Designing a minibinder against a short-chain dehydrogenase

The target is a short-chain dehydrogenase from the Patescibacteria group, possibly a single domain of the protein. Its site includes two strands and neighboring helices and loops.

Target sequence: MLQTKLPFQVTKIKCNIRDLDDIDRAFSIIDKKTKQIDFLVNCAGRGLVKTFETTTREEIMDVLGVNLKGNIYIAQEVYKRMLPHKSGYIINVGSTSSLKAREMEVMYCASKWGLKGFNDSLRLEANNHGIKVTGVYPGGMQSKNFWKVIPGKDISSYMNPKDIAQQIVNLIKADPYLAITDLVIERP

Starting binder: MKNKGDVYIIIEPPNGKVVIITVEPSDDDDDDDVYDDDDDDDLDIDDDLDDDQKIALYLRLLLKEQLR

Predicted starting complex, target first:
């Protein structure tokens, strides 16, 4: 009964977002495929749930490199391509750990607070060019590593990633003249 | 860490809009630097994926369903 006619195209481009030459390579490929980018959803991220004294330097470099610097580099390349069109929408997926300090999340919080600062400042500049920027801050989803350290904690009732994705789709579908600056999603 | 690369997903929904989604690749992703992936109907949302990977895969499915 269902017909699958596909103008809908998905191309996967492998890119290490911590590597500037690799980012340049990825965007040269993107430039050959499209002249305009309408939406960026920055979902790349790494969790890190450890005491500060046991966190390795490699883990620190990785979490800051992906969650903060890499997302910024990608957003910058996309933003530069949105500017000539005076149009676009950048959606950065943070965490309620962008908004609250939490034990066991020292470097994760550092990365997510930094991403929030980037998001909020970029939004002010982007608004002058018809480009929207929204931070999405989901609360307790099923973070397997974090909840191992809390005996007896039942996380089966925590939010489903599908529900978060639906809220991002709702942002993409929203009236383009609405300004949704922050979307904080928690369970009561 | 096995894969230190990230995968961009370029999505061109039926309404002609271009959506880029950044997400870390899974162990099942192809080693090729660039490939087209037209098997949306067969996407397997594996329990082994982290939350951000699941969000990205659901975005891909929901965009296809809701933006035609």
């Amino acid at each position: 009964m269902l017909q699958t006619k596909l103008p809908f195209q998905v191309t996967k481009i492998k890119c290490n977002i911590r590597d500037l030459d690799d980012i340049d390579r990825a965007f040269s490929i993107i430039d050959k495929k499209t002249k305009q980018i309408d939406f960026l959803v920055n979902c790349a991220g790494r969790g890190l749930v450890k005491t500060f004294e046991t966190t390795t330097r490699e883990e620190i470099m990785d979490v800051l490199g992906v969650n903060l610097k890499g997302n910024i580099y990608i957003a910058q390349e996309v933003y530069k391509r949105m500017l000539p069109h005076k149009s676009g929408y950048i959606i950065n997926v943070g965490s309620t750990s962008s908004l609250k300090a939490r034990e066991m999340e020292v470097m994760y919080c550092a990365s997510k607070w930094g991403l929030k600062g980037f998001n909020d400042s970029l939004r002010l500049e982007a608004n002058n060019h018809g480009i929207k920027v929204t931070g999405v801050y989901p609360g307790g989803m099923q973070s397997k590593n974090f909840w191992k350290v809390i005996p007896g904690k039942d996380i089966s009732s925590y939010m489903n990633p599908k529900d978060i994705a639906q809220q991002i789709v709702n942002l993409i579908k929203a009236d383009p003249y609405l300004a949704i600056t922050d979307l904080v999603i928690e369970r009561p | 860490m096995k894969n230190k690369g990230d995968v961009y997903i370029i999505i061109e929904p039926p309404n002609g809009k271009v959506v880029i989604i950044t997400v870390e690749p899974s162990d099942d992703d192809d080693d090729d630097d660039v490939y087209d992936d037209d098997d949306d109907d067969d996407l397997d949302i594996d329990d082994d994926l982290d939350d951000d990977q699941k969000i990205a895969l659901y975005l891909r499915l929901l965009l296809k369903e809701q933006l035609r």

Structures and outcomes alike are computer predictions, with no binding measured. Each variant mutates the incumbent, the best binder so far, and is compared with it.

Problem. Binder I20 packs against target I30, I37 and L40, while binder T22 hydrogen-bonds to target N42, C43 and A44. Both pair with target V41 through their backbones. How does I20Y+T22S fare?

Solution. It is predicted to be damaging. Both new residues barely reach the target, and strand pairing frays. Tyrosine may be too bulky, or serine too flexible.

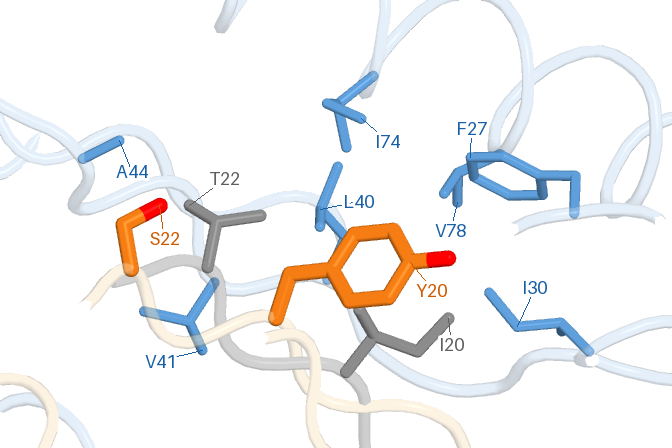
I20Y+T22S near target L40, V41 and A44, with old side chains gray, new ones orange and target residues blue. Here and below, any dashes link polar atoms that lie close in one sampled model; some don't hold up in repeat predictions, and the text doesn't count them.

Problem. Binder V18 packs on target T34 and I37, binder I55 on target M141, P161, I164 and A165, and binder L62 on target A165, Q166 and V169. What does V18L+I55M+L62H do?

Solution. The calculation strongly disfavors it. No reliable binding mode emerges, so contacts cannot identify a culprit.

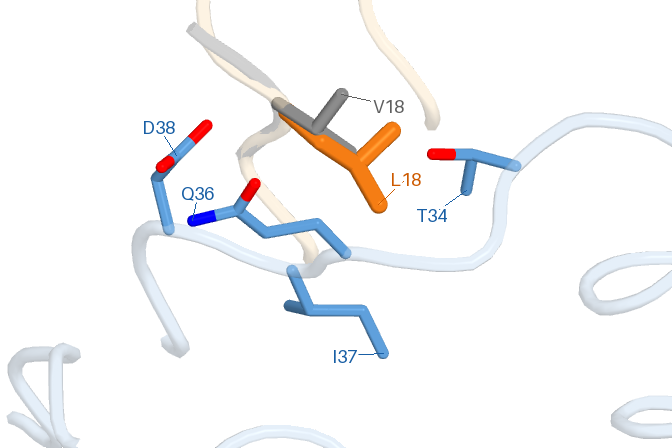
V18L near target T34, I37 and D38.

Problem. Binder K4 and D37 form salt bridges with target E58 and K12, respectively, and binder R60 touches target V10. What follows from K4Y+D37E+R60Y?

Solution. Severe damage is predicted. The binder shifts, placing its Y4 on target N16 and its Y60 on target P161 and K162. Losing both salt bridges may contribute.

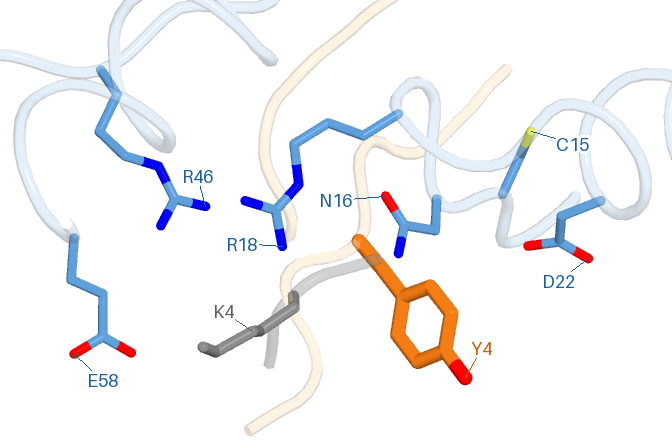
K4Y near target N16, R18 and E58.

Problem. Binder Y8 grazes target T11 to I13, binder I20 pairs with target F39 and V41, and binder D36 hydrogen-bonds to target T11. How does Y8F+I20Y+D36Y compare?

Solution. It is disfavored by the calculation. The binder moves, and its Y20 pairs with target T11 instead. This second setback involving I20Y suggests that a ring fits poorly there.

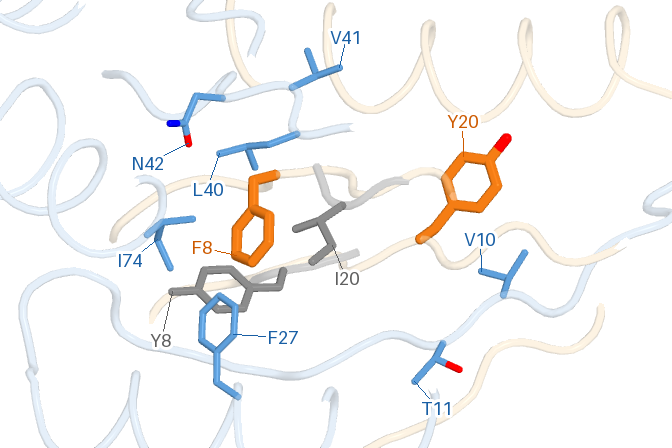
I20Y+Y8F near target T11, L40 and V41, with the old binder overlaid on the new pose.

Problem. Binder Y8 and E12 lightly touch target T11 to I13 and F8, respectively, while binder I55 packs around target I164. What about Y8M+E12D+I55V?

Solution. The variant is predicted to be tolerated, and the incumbent stays. Binder M8 lies along target K12 to K14, and binder V55 keeps isoleucine's partners, so a smaller branched side chain apparently suffices.

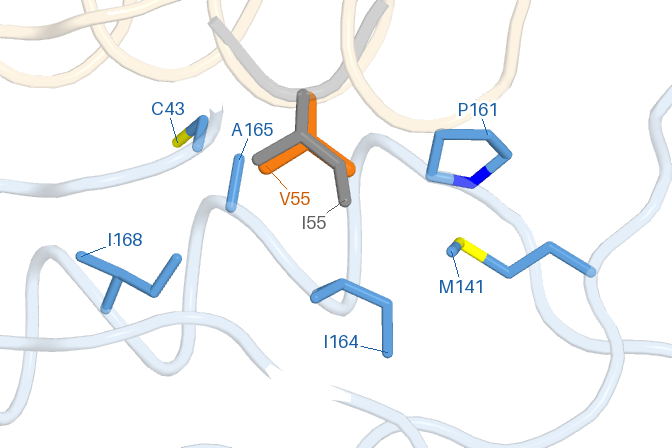
I55V near target M141, P161, I164 and A165.

Problem. Binder E12 skims target F8, and binder L59 packs against target V41, A165 and I168. What does E12D+L59A do?

Solution. The calculation is indifferent. Alanine gives up most of that packing, but binder D12 reaches target V10 and binder I21 reaches target V41, perhaps compensating.

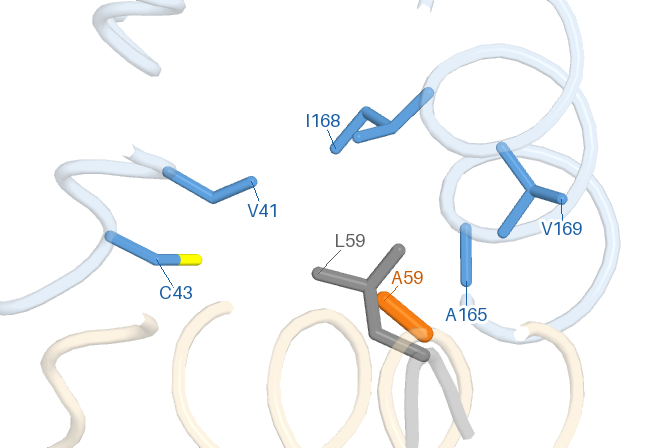
L59A near target V41, A165 and I168.

Problem. Binder Y35 packs and pairs with target K12, while binder D38 grazes target Q9. How does Y35F+D38E fare?

Solution. It is predicted to be tolerated, without gain. Phenylalanine keeps both interactions, suggesting that the hydroxyl is dispensable. Binder E38 finds no lasting partner.

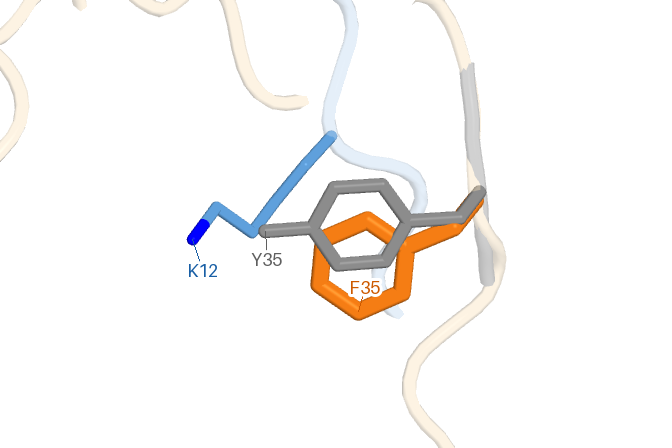
Y35F beside target K12.

Problem. Binder I10 brushes target Q9 to T11, and binder L59 contacts target V41, A165 and I168. What follows from I10E+L59V?

Solution. Little change is predicted. Binder E10 meets target F8 and V10, and valine retains target A165 and I168. Position 59 again appears to accept less bulk.

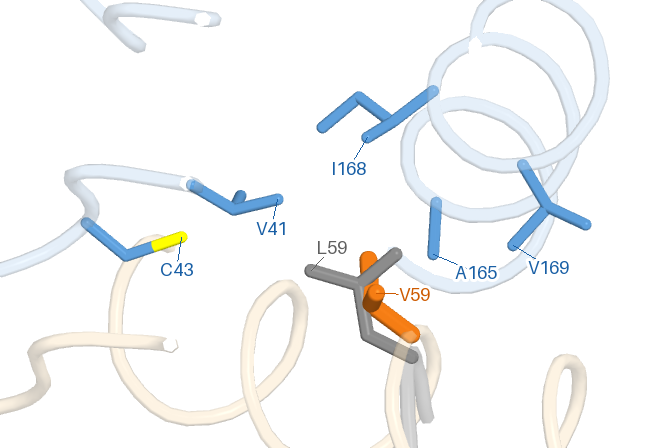
L59V near target V41, A165 and I168.

Problem. Binder P14 rests on target F8, binder V18 on target T34 and I37, and binder D52 on target C43. How does P14F+V18I+D52E compare?

Solution. It is favored by the calculation and becomes the incumbent. Binder F14 packs on target I172 and K173, binder I18 adds target L6, and binder E52 forms a salt bridge with target K112. The ring's surface and glutamate's longer reach could both help.

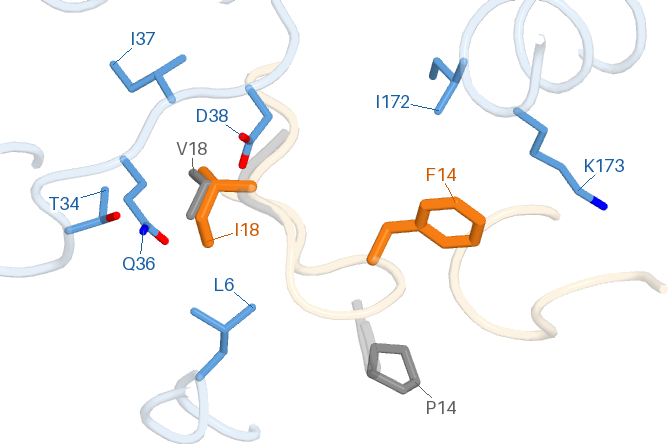
V18I+P14F near target L6, T34, I172 and K173.

Problem. Binder Y8 now packs on target K12 and K14, and binder I18 on target L6, T34 and I37. What does Y8F+I18V do?

Solution. The pair is predicted to be tolerated, leaving the incumbent in place. Phenylalanine keeps both lysines, and valine preserves strand pairing. The previous gain therefore probably owes little to V18I.

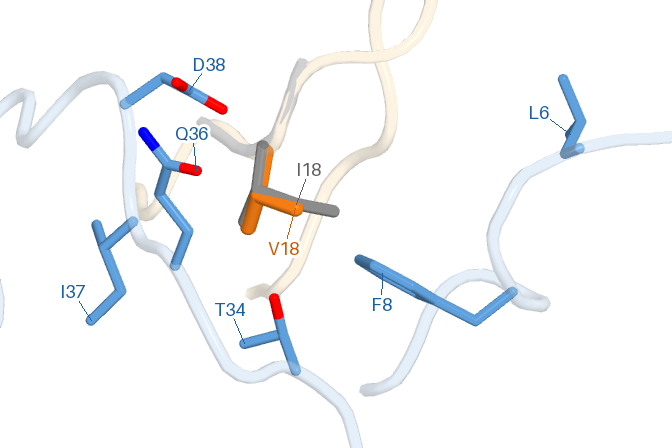
I18V near target F8, T34 and D38.

Problem. Binder E24 forms a salt bridge with target R46, binder D50 hydrogen-bonds to target N145, and binder A56 touches target C43. What about E24Q+D50N+A56R?

Solution. The calculation disfavors it. The binder shifts, its Q24 bonding to the backbone of target G45 and its R56 to target Q166, while its N50 loses contact. Arginine may be too large for alanine's place.

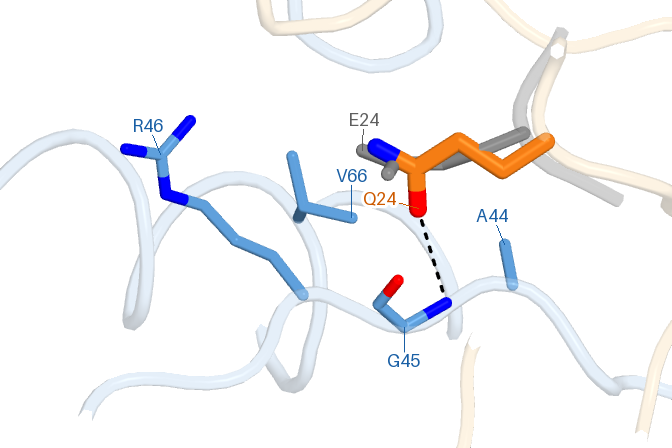
E24Q near target G45, R46 and V66.

Problem. Binder D6 lies against target K14. Binder Y35 now only grazes target V10 to K12, as binder L63 does target V169 and I172. How does D6S+Y35S+L63G fare?

Solution. It is predicted to be very damaging. Binder S6 keeps its partner, but binder S35 detaches, and the shifted pose brings binder G63 to target S143. Glycine may destabilize the binder's helix.

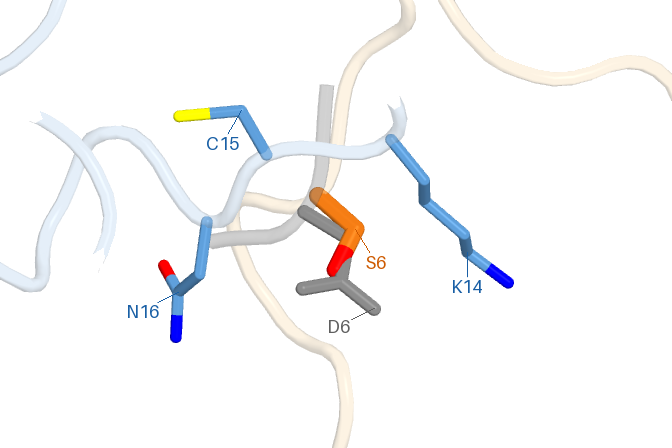
D6S near target K14, C15 and N16.

Problem. Binder Y8 packs on target K12 and K14, while binder L67 has no stable partner. What follows from Y8S+L67Y?

Solution. The calculation registers no clear difference. Serine merely skims target I13, and binder Y67 stays free, so neither side chain seems essential.

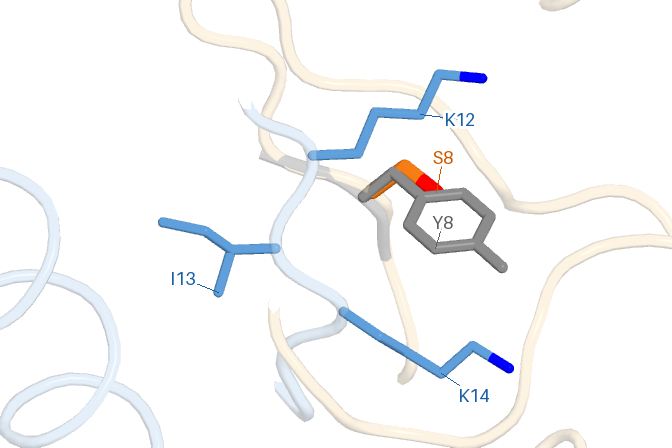
Y8S near target K12, I13 and K14.

Problem. Binder G5 pairs with the backbone of target I17, and binder E24 contacts target R46 and V66. How does G5F+E24M compare?

Solution. It is predicted to be advantageous and becomes the incumbent. Binder F5 keeps the pairing and packs on target R18, D62, G65 and V66, while binder M24 covers target A44, G45 and V66. Together, this packing seems to outweigh the lost salt bridge to target R46.

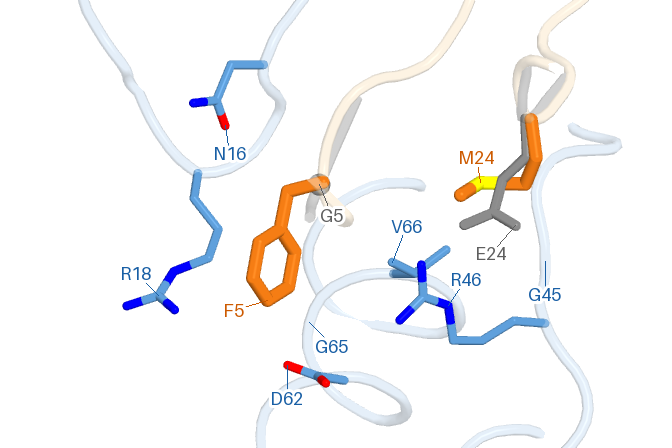
G5F+E24M near target R18, G45, D62 and V66.

Problem. Binder T22 hydrogen-bonds to target N42, C43 and A44. Binder Y35 pairs with target T11 and K12 and packs on the latter. What does T22I+Y35V do?

Solution. Damage is predicted. Isoleucine keeps its backbone pairing and packs on target L40, N42 and I74, but lacks threonine's hydrogen-bonding hydroxyl. Valine touches target T11 without pairing. Either loss could matter.

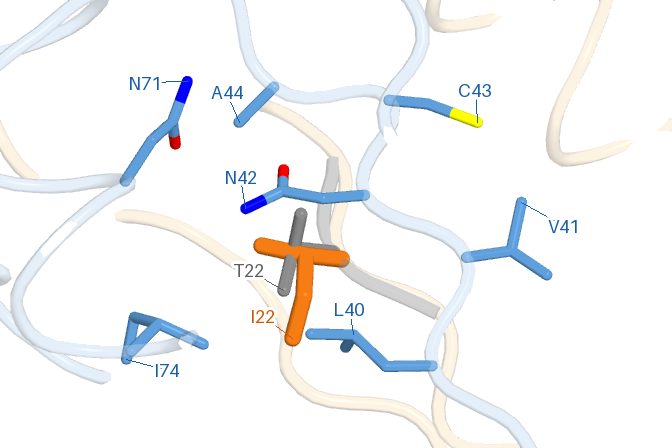
T22I near target L40, N42 and I74.

Problem. Binder Y35 lies along target T11 and K12, and binder Y58 on target P161 and K162. How does Y35H+Y58F fare?

Solution. It is disfavored by the calculation. Phenylalanine keeps its partners, but histidine disengages and the nearby loop loses bonds to target K14, making position 35 the likelier cause.

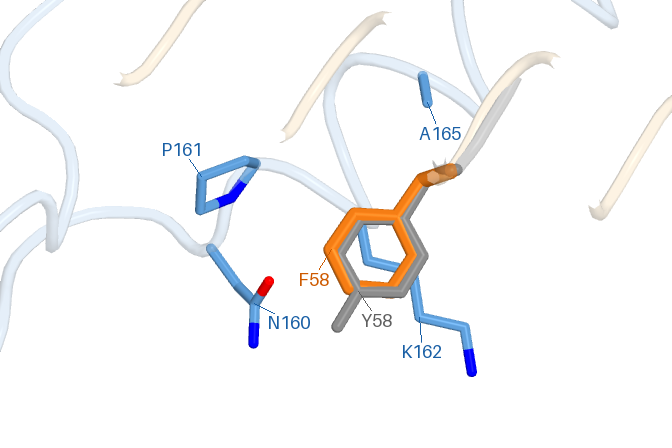
Y58F near target P161 and K162.

Problem. Binder N3 brushes target N16, binder D50 target S143 and N145, and binder L63 target V169 and I172. What about N3S+D50S+L63M?

Solution. The variant is predicted to be damaging. Neither serine holds a contact, and methionine grazes target I172. These small changes do not readily explain the result, though binder D33 and Y35 also lose backbone bonds.

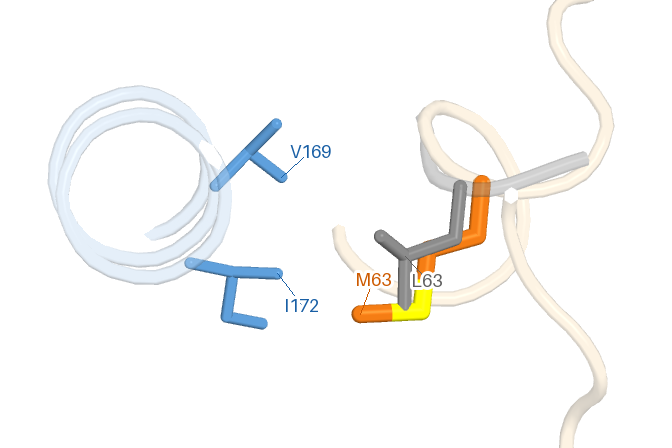
L63M near target V169 and I172.

The best design carries G5F+P14F+V18I+E24M+D52E. The calculation strongly favors it over the start and models its interface confidently.

Final binder: MKNKFDVYIIIEPFNGKIVIITVMPSDDDDDDDVYDDDDDDDLDIDDDLDDEQKIALYLRLLLKEQLR

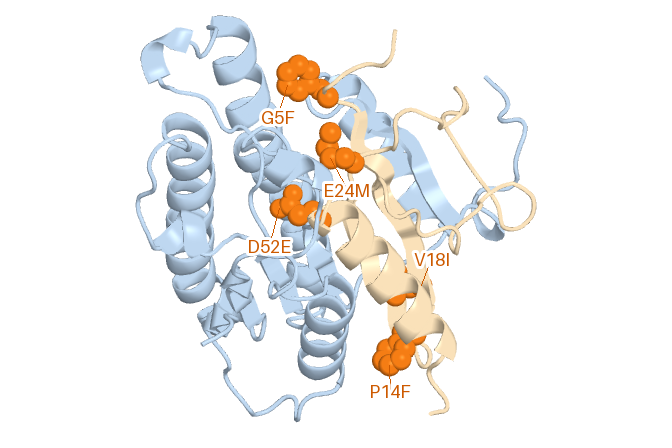
The final complex, with the target pale blue, the binder pale orange and mutated side chains as orange spheres.

The predictions favor a binder whose strands pair with target T11 to I17 and D38 to A44. On the binder, they favor valine or isoleucine at 18, isoleucine at 20, threonine at 22 and tyrosine or phenylalanine at 35. Nonpolar helix residues at binder 55, 59 and 62 cover the patch around target A165, with smaller side chains tolerated at 55 and 59.

The gains come with binder F5 and M24 around target V66, binder F14 against target I172, and binder E52 reaching target K112, although none is tested alone. Binder position 8 is permissive. Choices to avoid, all judged in combination, include tyrosine at binder 20, serine or isoleucine at 22, serine, valine or histidine at 35, arginine at 56 and glycine at 63.